Reading an antibody interface on a phage-related protein, one replacement at a time

The target is a phage-related protein; the sequence shown may be one domain of it.

Target: MKESLIQKKILDFLKKRGCYAVKVIAANESGTPDILACCNGKFVGIEVKAGRNKPTKLQMHKLEKIKEAAGISMVAYSVEDVEKMLEDDNG

Starting design, an antibody Fv with VH and VL each numbered sequentially from its first residue: VH: QVHLVQSGAEVKKPGASVKVSCKASGYSISNFDVHWVRQAPGQRLEWMGWIGPFRGRTRYSQKFQDRVTITRDTSASTAYMELSSLRSEDTAVYYCALIDYTTGIYVLTIWGQGTMVTVSS VL: DIVMTQSPDSLAVSLGERATINCKSSQNIVDSDNGLDLLAWYQQKPGQPPKLLFYWADERVSGVPDRFSGSGSGTDFTLTISSLQAEDVAVYYCHQYKSTPWTFGGGTKVEIK

Co-folded model of the target and the binder:
């Protein structure tokens, strides 16, 4: 499945769930996650990967900065990955 | 990297309860889902359940649903697993384990040292 | 529940020889979005927690020696040690993480012949 389709499915899920979610197309910092969202008052950063693609060290570093700031951050390969994280999987 | 330290070995009588703790260092435990997996002597690993990072909701294996309670205390960076109505068959090493979602590896990679629980009369 | 069946239960192999461990799942364990098998392999030595070797059936974890390889798809999976070393003596478990309850194989004990 193409990464762009996975991103679209994740965005659609987040919006359906009531999150404010955006795809990041430009940012002033390299490695910014593909999707940023606010879900139930919580900052959420999601790096989307397709197939066997792995996050770069910079991408992992940016996700770590979100966790350090008490946000939720992850690398996602599917909408199921995001659903599990945000539903504490009762979905 | 986060490290998990579990409480010490316990000896219990049938019918009692045990509560095993799992303390995270380096990061808050609320940033991770926490899974509990047990292993009876010479037997396979057995997943018991987990507590999620976002709302702290739990999911349990049907086998343990009636007897297991998983909780966390974010101020102490500690998760807990309590197993009630103990039987001799519950004699096992109990592990806590995490997934680090920032790596993209979606299986348990960070394990506590294990806690031996012995149930004998 | 998805049942994971390993074979053989134990395996004695001479140093430097090939060890082959098989695992079969009772259901297909493919991620519907990315088509990857949600199958992991763990190594466990006495008194230690399990150590992850592979995920996605064949993706080696950093630091795992090249002599280890994972293969298979769908319901049939294999862990191979191409040239067994003394430090490879352990029990090996396959594990599905597609659906809860997550389940493990019965284990394969690998010994030096």
């Amino acid at each position: 499945m193409k990464e762009s389709l996975i991103q679209k499915k994740i965005l659609d899920f987040l919006k359906k769930r009531g999150c404010y979610a955006v795809k990041v197309i430009a940012a002033n910092e390299s490695g910014t996650p593909d999707i940023l969202a606010c879900c139930n008052g919580k900052f959420v950063g999601i790096e989307v990967k397709a197939g066997r693609n792995k996050p770069t060290k910079l991408q992992m570093h940016k996700l770590e900065k979100i966790k350090e700031a008490a946000g939720i951050s992850m690398v996602a390969y599917s909408v199921e990955d995001v659903e599990k994280m945000l539903e504490d999987d009762n979905g | 990297q986060v490290h998990l330290v579990q409480s010490g070995a316990e000896v219990k009588k049938p019918g009692a309860s045990v509560k095993v703790s799992c303390k995270a260092s380096g990061y808050s435990i609320s940033n991770f889902d926490v899974h509990w997996v047990r292993q009876a002597p010479g037997q396979r690993l057995e997943w018991m359940g987990w507590i999620g990072p976002f709302r702290g909701r739990t999911r349990y294996s049907q086998k343990f649903q009636d007897r297991v309670t998983i909780t966390r205390d974010t101020s102490a960076s500690t998760a807990y697993m309590e197993l009630s109505s103990l039987r001799s068959e519950d004699t096992a090493v109990y592990y806590c384990a995490l997934i680090d979602y920032t790596t993209g590896i979606y299986v348990l990679t960070i394990w506590g040292q294990g806690t031996m629980v012995t149930v004998s009369s | 529940d998805i049942v994971m069946t390993q074979s053989p239960d134990s395996l004695a192999v001479s140093l430097g020889e090939r060890a082959t461990i098989n695992c079969k799942s009772s259901q297909n364990i493919v991620d519907s979005d990315n088509g990857l098998d949600l199958l992991a392999w763990y190594q466990q030595k006495p008194g230690q927690p399990p150590k992850l070797l592979f995920y996605w059936a064949d993706e080696r974890v950093s630091g795992v020696p090249d002599r280890f390889s994972g293969s298979g798809s769908g319901t049939d999976f294999t862990l191979t040690i191409s040239s067994l070393q003394a430090e490879d003596v352990a029990v090996y478990y396959c594990h599905q993480y597609k659906s809860t309850p997550w389940t493990f194989g019965g284990g394969t004990k690998v010994e030096i012949k």

Everything below, structures and outcomes alike, is computed; no assay has tested whether any of these designs binds.

Q: The starting design is the first parent. In CDR-H2 of VH, what does Arg57→Gln do, trading a long, positively charged side chain for a shorter, neutral one?

A: Predicted binding is essentially unchanged, so the parent stays. Arg57 has only slight contact with the target's Glu87 and Asp88. Gln57 packs against Glu87 and hydrogen-bonds to it through its own backbone, while VH Arg55 gains a salt bridge with Asp88. The side chain at position 57 may simply matter little, since the new hydrogen bond doesn't depend on it.

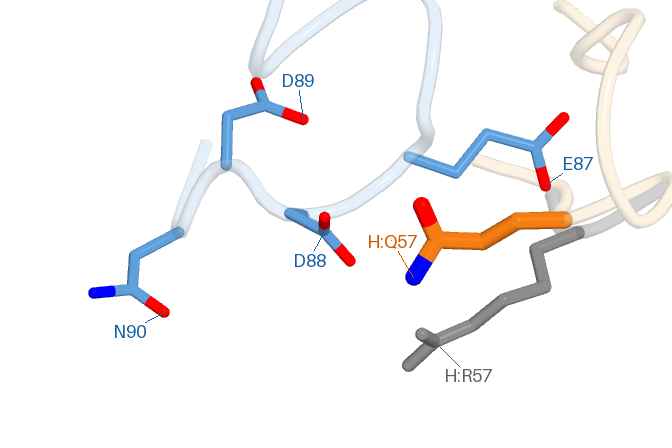
Close-up of VH Arg57→Gln near target Glu87, Asp88, Asp89 and Asn90, with the old side chain gray, the new one orange and the target's residues blue. In every panel, a dashed line is a polar contact in that particular model; the text counts only contacts that most of the models share.

Q: What if three replacements arrive together: Phe32→Tyr in CDR-H1 and Phe54→Pro in CDR-H2 of VH, with Asn34→Asp in CDR-L1 of VL?

A: By the model, this variant is far less likely to bind, and the parent is kept. Phe54 had been packing against the target's Cys39, Asn40, Lys42, Ile72 and Leu86, whereas Phe32 and VL Asn34 only grazed Lys67 and Tyr77. The model can't place the variant reliably, so there are no new contacts to read. Losing the broad aromatic surface of Phe54 may contribute, but the three changes can't be separated.

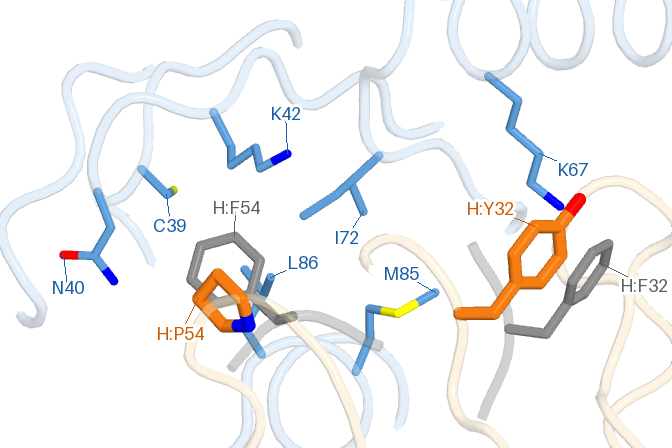
Close-up of VH Phe54→Pro and Phe32→Tyr near target Cys39, Asn40, Lys42, Lys67, Ile72, Met85 and Leu86.

Q: CDR-H2 of VH also holds a glycine. How does the variant Gly56→Arg fare, with a long positive side chain where there was none?

A: About as well as the parent, which remains in place; predicted binding doesn't move appreciably. Gly56 has no lasting contact with the target, and Arg56 hydrogen-bonds to Glu87 through its backbone. Nearby, VH Tyr27 leaves Glu64 to pack on Glu68, and VH Asn31 gains hydrogen bonds to Lys42 and the backbone of Ala70. The added side chain itself shows no clear contact, which may be why it changes so little.

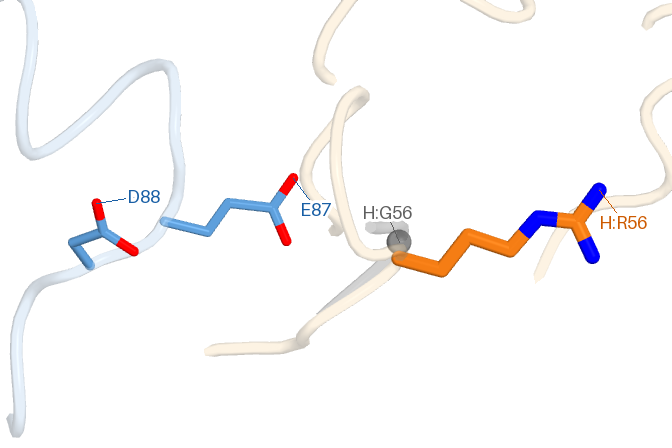
Close-up of VH Gly56→Arg near target Glu87 and Asp88.

Q: In CDR-H3 of VH, Tyr101→Phe removes a single hydroxyl and keeps the ring. Does that matter?

A: Hardly, by the model: predicted binding stays level and the parent is retained. Both side chains pack on the target's Met74 and Met85, and both residues keep a backbone-to-backbone hydrogen bond with Val75. VH Trp50 also picks up packing on Asn90. It seems the ring, rather than the hydroxyl, does the work against these methionines.

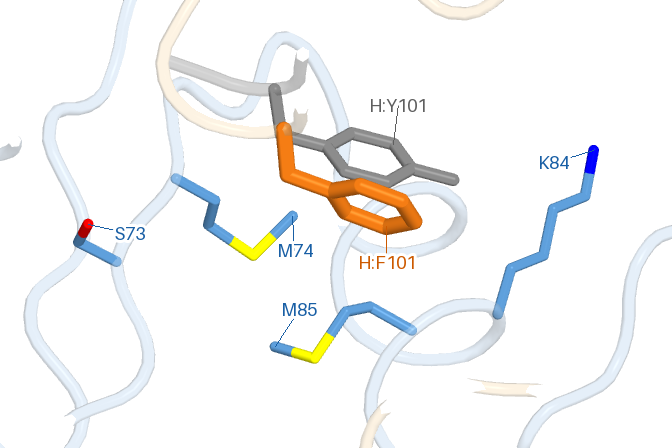
Close-up of VH Tyr101→Phe near target Ser73, Met74, Lys84 and Met85.

Q: Further along CDR-H3, Gly104→Ile puts a branched, greasy side chain where there was only hydrogen. What follows?

A: The modelled interface deteriorates badly, and the variant is dropped. Gly104 lightly touches the target's Val75 and Tyr77; Ile104 packs on Lys54, Pro55 and Tyr77, while VL Glu59 loses its packing on Lys54. More contact comes with a much poorer prediction, so the contacts alone don't explain the result. One possibility is that this tight spot has no room for a side chain.

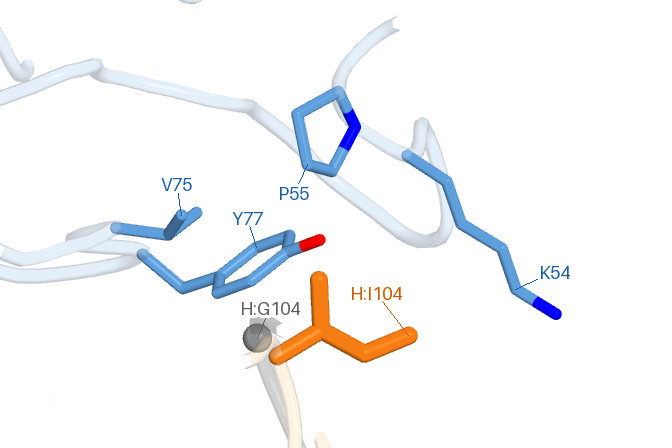
Close-up of VH Gly104→Ile near target Lys54, Pro55, Val75 and Tyr77.

Q: Over in CDR-L1 of VL, what happens with Asp31→Tyr, an acid replaced by a neutral aromatic?

A: Predicted binding is improved, and this variant becomes the new parent. Asp31 sits close to the target's Glu80 and Asp81, which carry the same negative charge. Tyr31 packs on Glu80 instead. In VH, Trp50 now packs on Asp88 and Asn90 and Phe54 reaches Met85, though Tyr27 no longer packs on Glu64. Relief from charge repulsion is a likely reason for the gain.

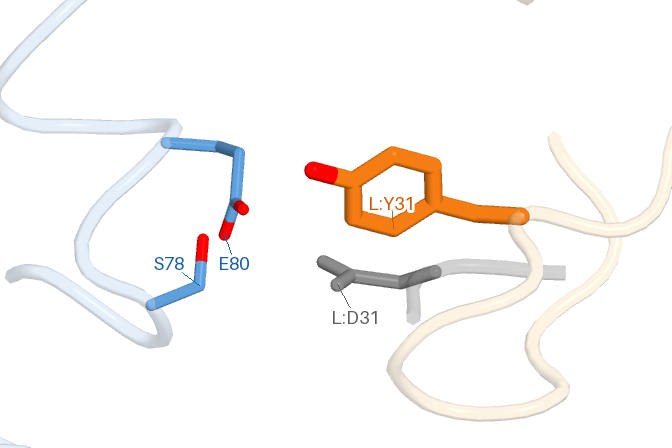
Close-up of VL Asp31→Tyr near target Ser78 and Glu80.

Q: Back in CDR-H2 of VH, can histidine stand in for arginine in Arg59→His?

A: It can, as far as the model tells: the variant is about as likely to bind as the parent, which stays. In this parent Arg59 only brushes Gly91. His59 hydrogen-bonds to the backbone of the target's Asp88 and packs on Asp89. Histidine carries less positive charge than arginine, which may offset those new contacts beside acidic residues.

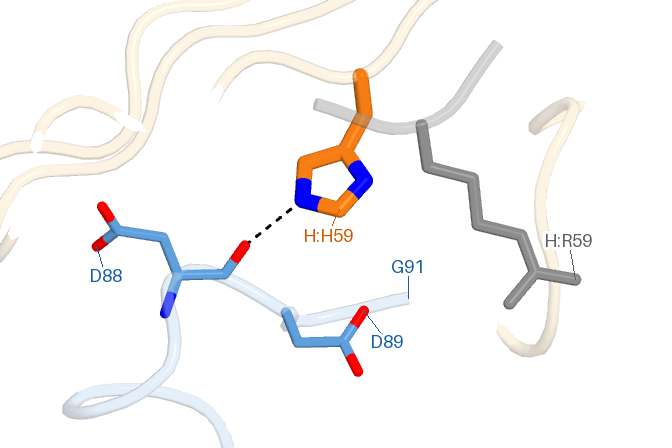
Close-up of VH Arg59→His near target Asp88, Asp89 and Gly91.

Q: Another triple variant combines Gly52→Glu in CDR-H2 and Tyr106→Ser in CDR-H3 of VH with Asp33→Tyr in CDR-L1 of VL. Where does it land?

A: Far behind the parent, which is kept; predicted binding is sharply reduced. Before the change, Gly52 lies lightly against the target's Asp88, Tyr106 hydrogen-bonds to the backbone of Val75 and packs on Asp81, and VL Asp33 sits near the like-charged Glu80. The variant has no dependable modelled placement. Glu52 would bring negative charge towards Asp88, a plausible part of the trouble, but no single replacement can be blamed.

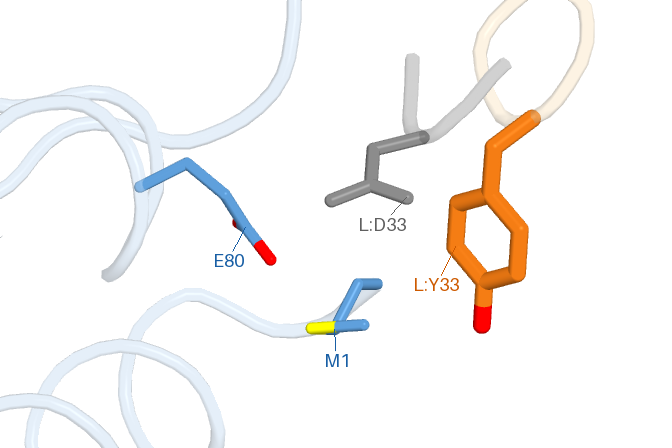
Close-up of VL Asp33→Tyr near target Met1 and Glu80, with the variant laid onto the earlier design's pose.

Q: Does a larger hydrophobic side chain change anything in CDR-L1 of VL, as in Leu36→Phe?

A: Not noticeably; the model rates the two alike, and the parent carries on. Leu36 packs on the target's Arg52, while Phe36 packs on Gly51 and Tyr77. In VH, Phe54 gains a backbone hydrogen bond to Glu87 and Arg55 one to the backbone of Leu86, but Trp50 loses its packing on Asp88, Asp89 and Asn90. These gains and losses may roughly cancel.

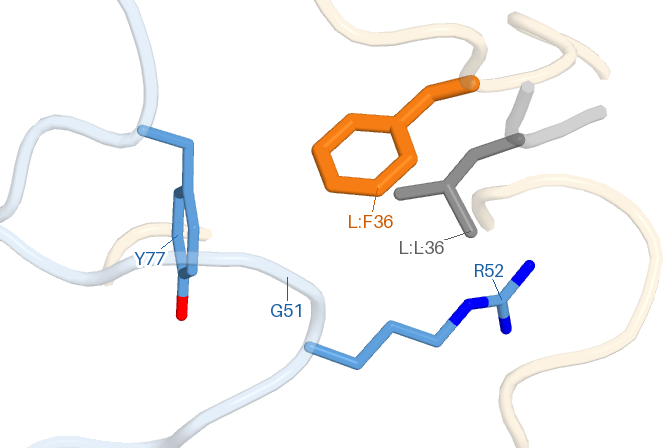
Close-up of VL Leu36→Phe near target Gly51, Arg52 and Tyr77.

Q: In CDR-H1 of VH, what does Asn31→Arg do by adding length and positive charge?

A: It makes the variant less likely to bind, by the model, so the parent holds. Asn31 makes slight contact with the target's Lys67, Gly71 and Ile72. Arg31 forms a salt bridge with Glu64 but also packs on Lys67, and VH Tyr27 loses its own packing there. VH Trp50 lets go of Asp88 and Asp89 as well. Setting arginine against a lysine of like charge may cost more than the salt bridge returns.

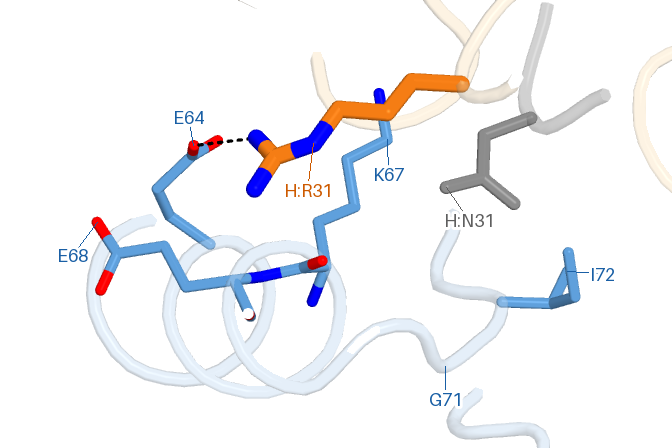
Close-up of VH Asn31→Arg near target Glu64, Lys67, Glu68, Gly71 and Ile72.

Q: Pro53→Gln swaps a rigid residue in CDR-H2 of VH for a flexible, polar one. How does the interface respond?

A: It improves, in the model's estimate, and the variant takes over as the parent. Pro53 packs on the target's Met85. Gln53 gives that up for a backbone hydrogen bond to Glu87, and its neighbors Phe54 and Arg55 gain backbone hydrogen bonds to the same residue. VH Trp50 loses its packing on Asp88, Asp89 and Asn90. Proline's backbone is poorly suited to hydrogen bonding, so removing it may help this loop engage Glu87.

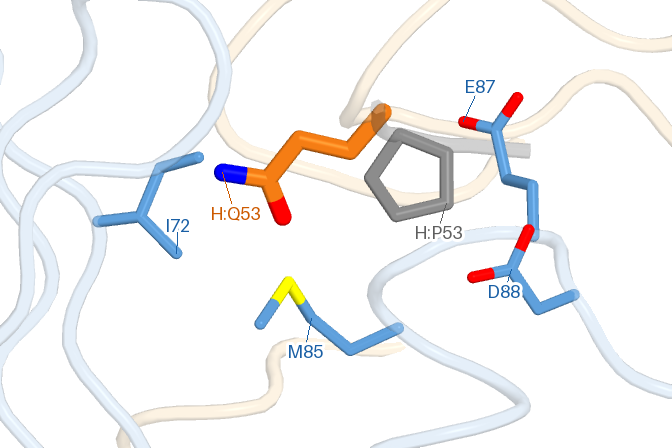
Close-up of VH Pro53→Gln near target Ile72, Met85, Glu87 and Asp88.

Q: Gly104 in CDR-H3 of VH comes up again, now as Gly104→Asp. Does a small acid suit the spot?

A: Predicted binding falls steeply, and the parent stays. Asp104 packs on the target's Lys54 and Tyr77 and forms a salt bridge with Lys54, where the glycine had only faint contact with Val75 and Tyr77. Meanwhile VH Phe32 loses its packing on Lys67 and Phe54 its packing on Met85. Since isoleucine also fails badly here in the model, the cost may come from having any side chain at all.

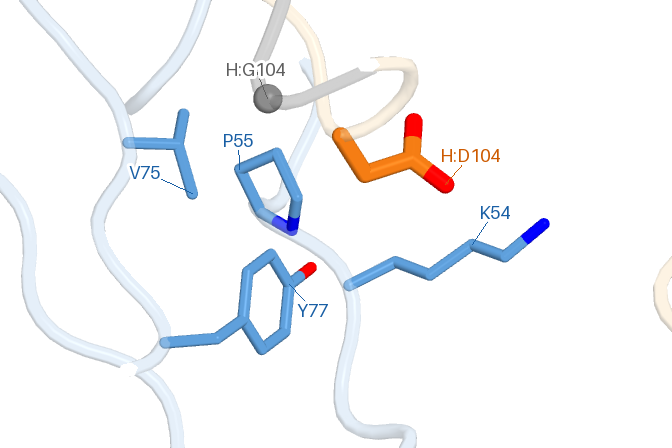
Close-up of VH Gly104→Asp near target Lys54, Pro55, Val75 and Tyr77.

Q: Three more replacements come as a set: Val34→Thr in CDR-H1 and Tyr106→Asn in CDR-H3 of VH, and Tyr31→Asn in CDR-L1 of VL. What is their joint effect?

A: Together they make binding more likely, by the model, and this variant becomes the parent. Tyr106 had hydrogen-bonded to the backbone of the target's Val75 and packed on Asp81; Asn106 hydrogen-bonds to Asp81 itself. VL Tyr31 had packed on Glu80 and hydrogen-bonded to Asp81; Asn31 hydrogen-bonds to Glu80. Position 34 has no steady contact with the target either way. Small, neutral, polar side chains may suit these acids, though the gain belongs to the set.

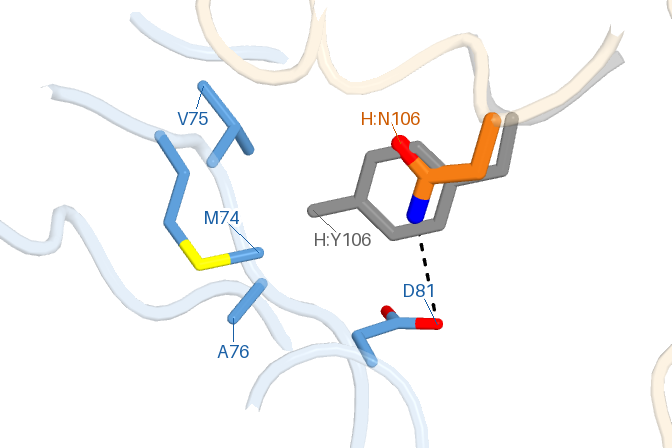
Close-up of VH Tyr106→Asn near target Met74, Val75, Ala76 and Asp81.

Q: What does trimming one methyl group do, in Thr103→Ser of CDR-H3 in VH?

A: Very little: predicted binding is unchanged and the parent remains. Threonine and serine alike make only faint contact with the target's Met60 and Val75. VH Phe54 gains a backbone hydrogen bond to Lys42, with no visible benefit. So small a change at so lightly used a position would be expected to pass quietly.

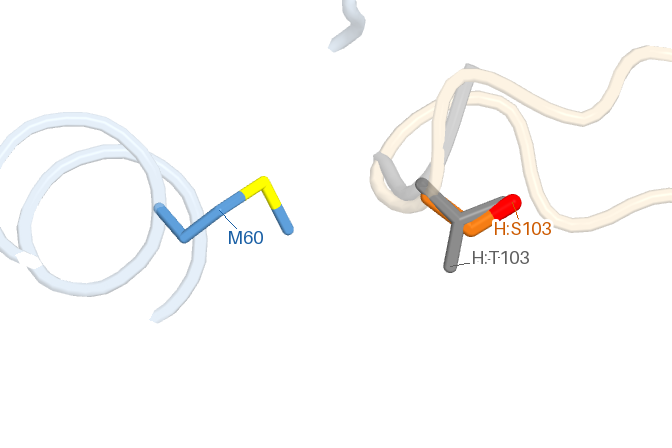
Close-up of VH Thr103→Ser near target Met60.

Q: Arg57 of VH, in CDR-H2, is now tried as Arg57→Val, with neither charge nor polarity. Is that tolerated?

A: Yes, in the model, which puts the variant level with the parent; the parent is kept. Here Arg57 packs on the target's Glu87 and hydrogen-bonds to it through both side chain and backbone. Val57 keeps the packing and the backbone hydrogen bond, losing only the side chain's. As with glutamine, what persists doesn't need arginine, which may explain the tolerance.

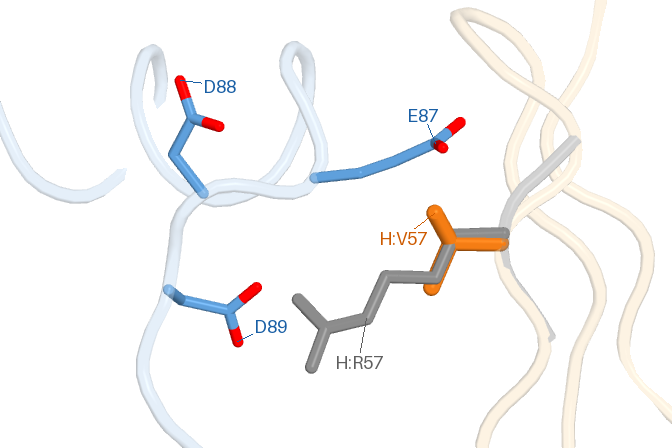
Close-up of VH Arg57→Val near target Glu87, Asp88 and Asp89.

Q: In CDR-H1 of VH, Phe32→Met exchanges a flat ring for a flexible chain. Is hydrophobicity enough?

A: Apparently not: predicted binding is reduced, and the parent stays. Phe32 packs on the target's Lys67, and Met32 makes no lasting contact. VH Thr102 also loses its hydrogen bonds with the backbone of Ser73, and VH Arg55 loses one to the backbone of Glu87. An aromatic ring can pack well against a lysine side chain, and methionine may be a poor substitute.

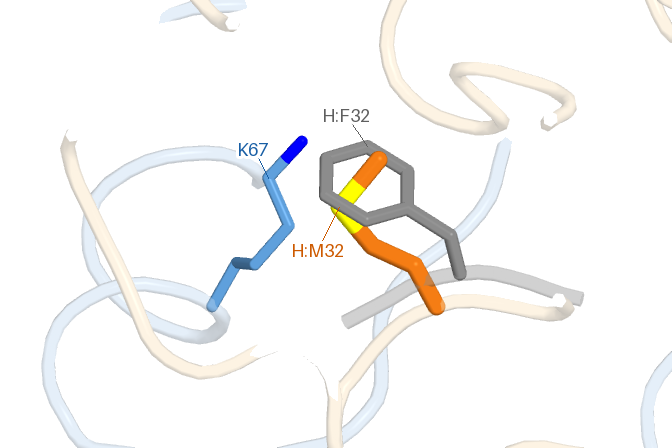
Close-up of VH Phe32→Met near target Lys67.

Q: Finally, what comes of Phe54→Ile in CDR-H2 and Tyr101→Trp in CDR-H3 of VH, joined by Asn34→Gly in CDR-L1 of VL?

A: The modelled interface deteriorates, and the parent is retained. Phe54 packs on the target's Cys39, Asn40, Lys42, Ile72, Leu86 and Glu87; Ile54 covers only Ile72, Met85 and Leu86. Trp101 keeps Met74, Met85 and the backbone bond to Val75, and adds Asp81 and Lys84. VL Gly34 loses asparagine's hydrogen bond to the backbone of Tyr77. The smaller side chain at 54 may weaken the packing, but the replacements are not tested apart.

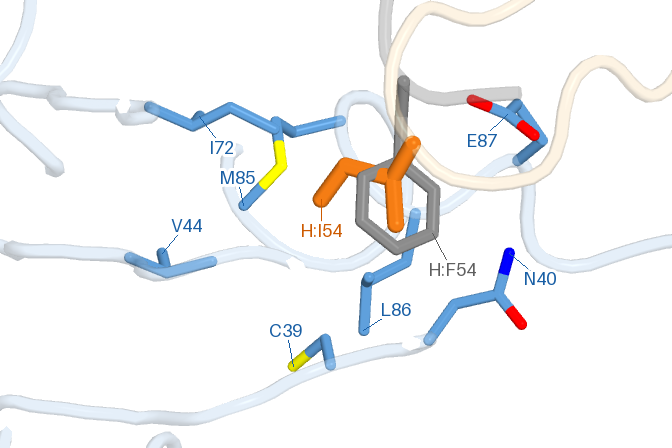
Close-up of VH Phe54→Ile near target Cys39, Asn40, Val44, Ile72, Met85, Leu86 and Glu87.

The best design overall is therefore the last parent, carrying Val34→Thr, Pro53→Gln and Tyr106→Asn in VH and Asn at VL position 31. The model rates it far more likely to bind than the starting design.

Final design: VH: QVHLVQSGAEVKKPGASVKVSCKASGYSISNFDTHWVRQAPGQRLEWMGWIGQFRGRTRYSQKFQDRVTITRDTSASTAYMELSSLRSEDTAVYYCALIDYTTGINVLTIWGQGTMVTVSS VL: DIVMTQSPDSLAVSLGERATINCKSSQNIVNSDNGLDLLAWYQQKPGQPPKLLFYWADERVSGVPDRFSGSGSGTDFTLTISSLQAEDVAVYYCHQYKSTPWTFGGGTKVEIK

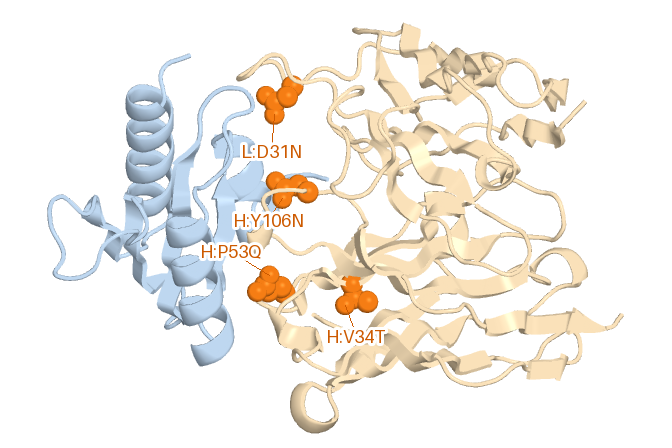
The whole final complex, with the target pale blue, the binder pale orange and the side chains that differ from the start shown as orange spheres.

What does this target want from a binder? The predictions favor an aromatic at VH 54, over the patch around Cys39, Lys42, Ile72 and Leu86, though both replacements there came in company. They favor phenylalanine over methionine at VH 32, against Lys67, and an aromatic ring at VH 101, against Met74 and Met85, where the hydroxyl is dispensable. Around Glu87, the CDR-H2 backbone does much of the work: avoid proline at VH 53, and treat 57 as free to vary. Arg55 and Arg59 suit the acidic stretch from Glu87 to Asp89, although histidine at 59 is tolerated.

Near Glu80 and Asp81, avoid an acid at VL 31. Neutral tyrosine is favored over aspartate there, and asparagine at VL 31 and VH 106 does well as part of a set. Keep glycine at VH 104, and keep arginine away from VH 31, beside Lys67. On the VL side, Trp56, Asp58 and Glu59 meet Arg52, Lys54 and Tyr77 with aromatic surface and negative charge; that match looks sensible, but no variant tests it.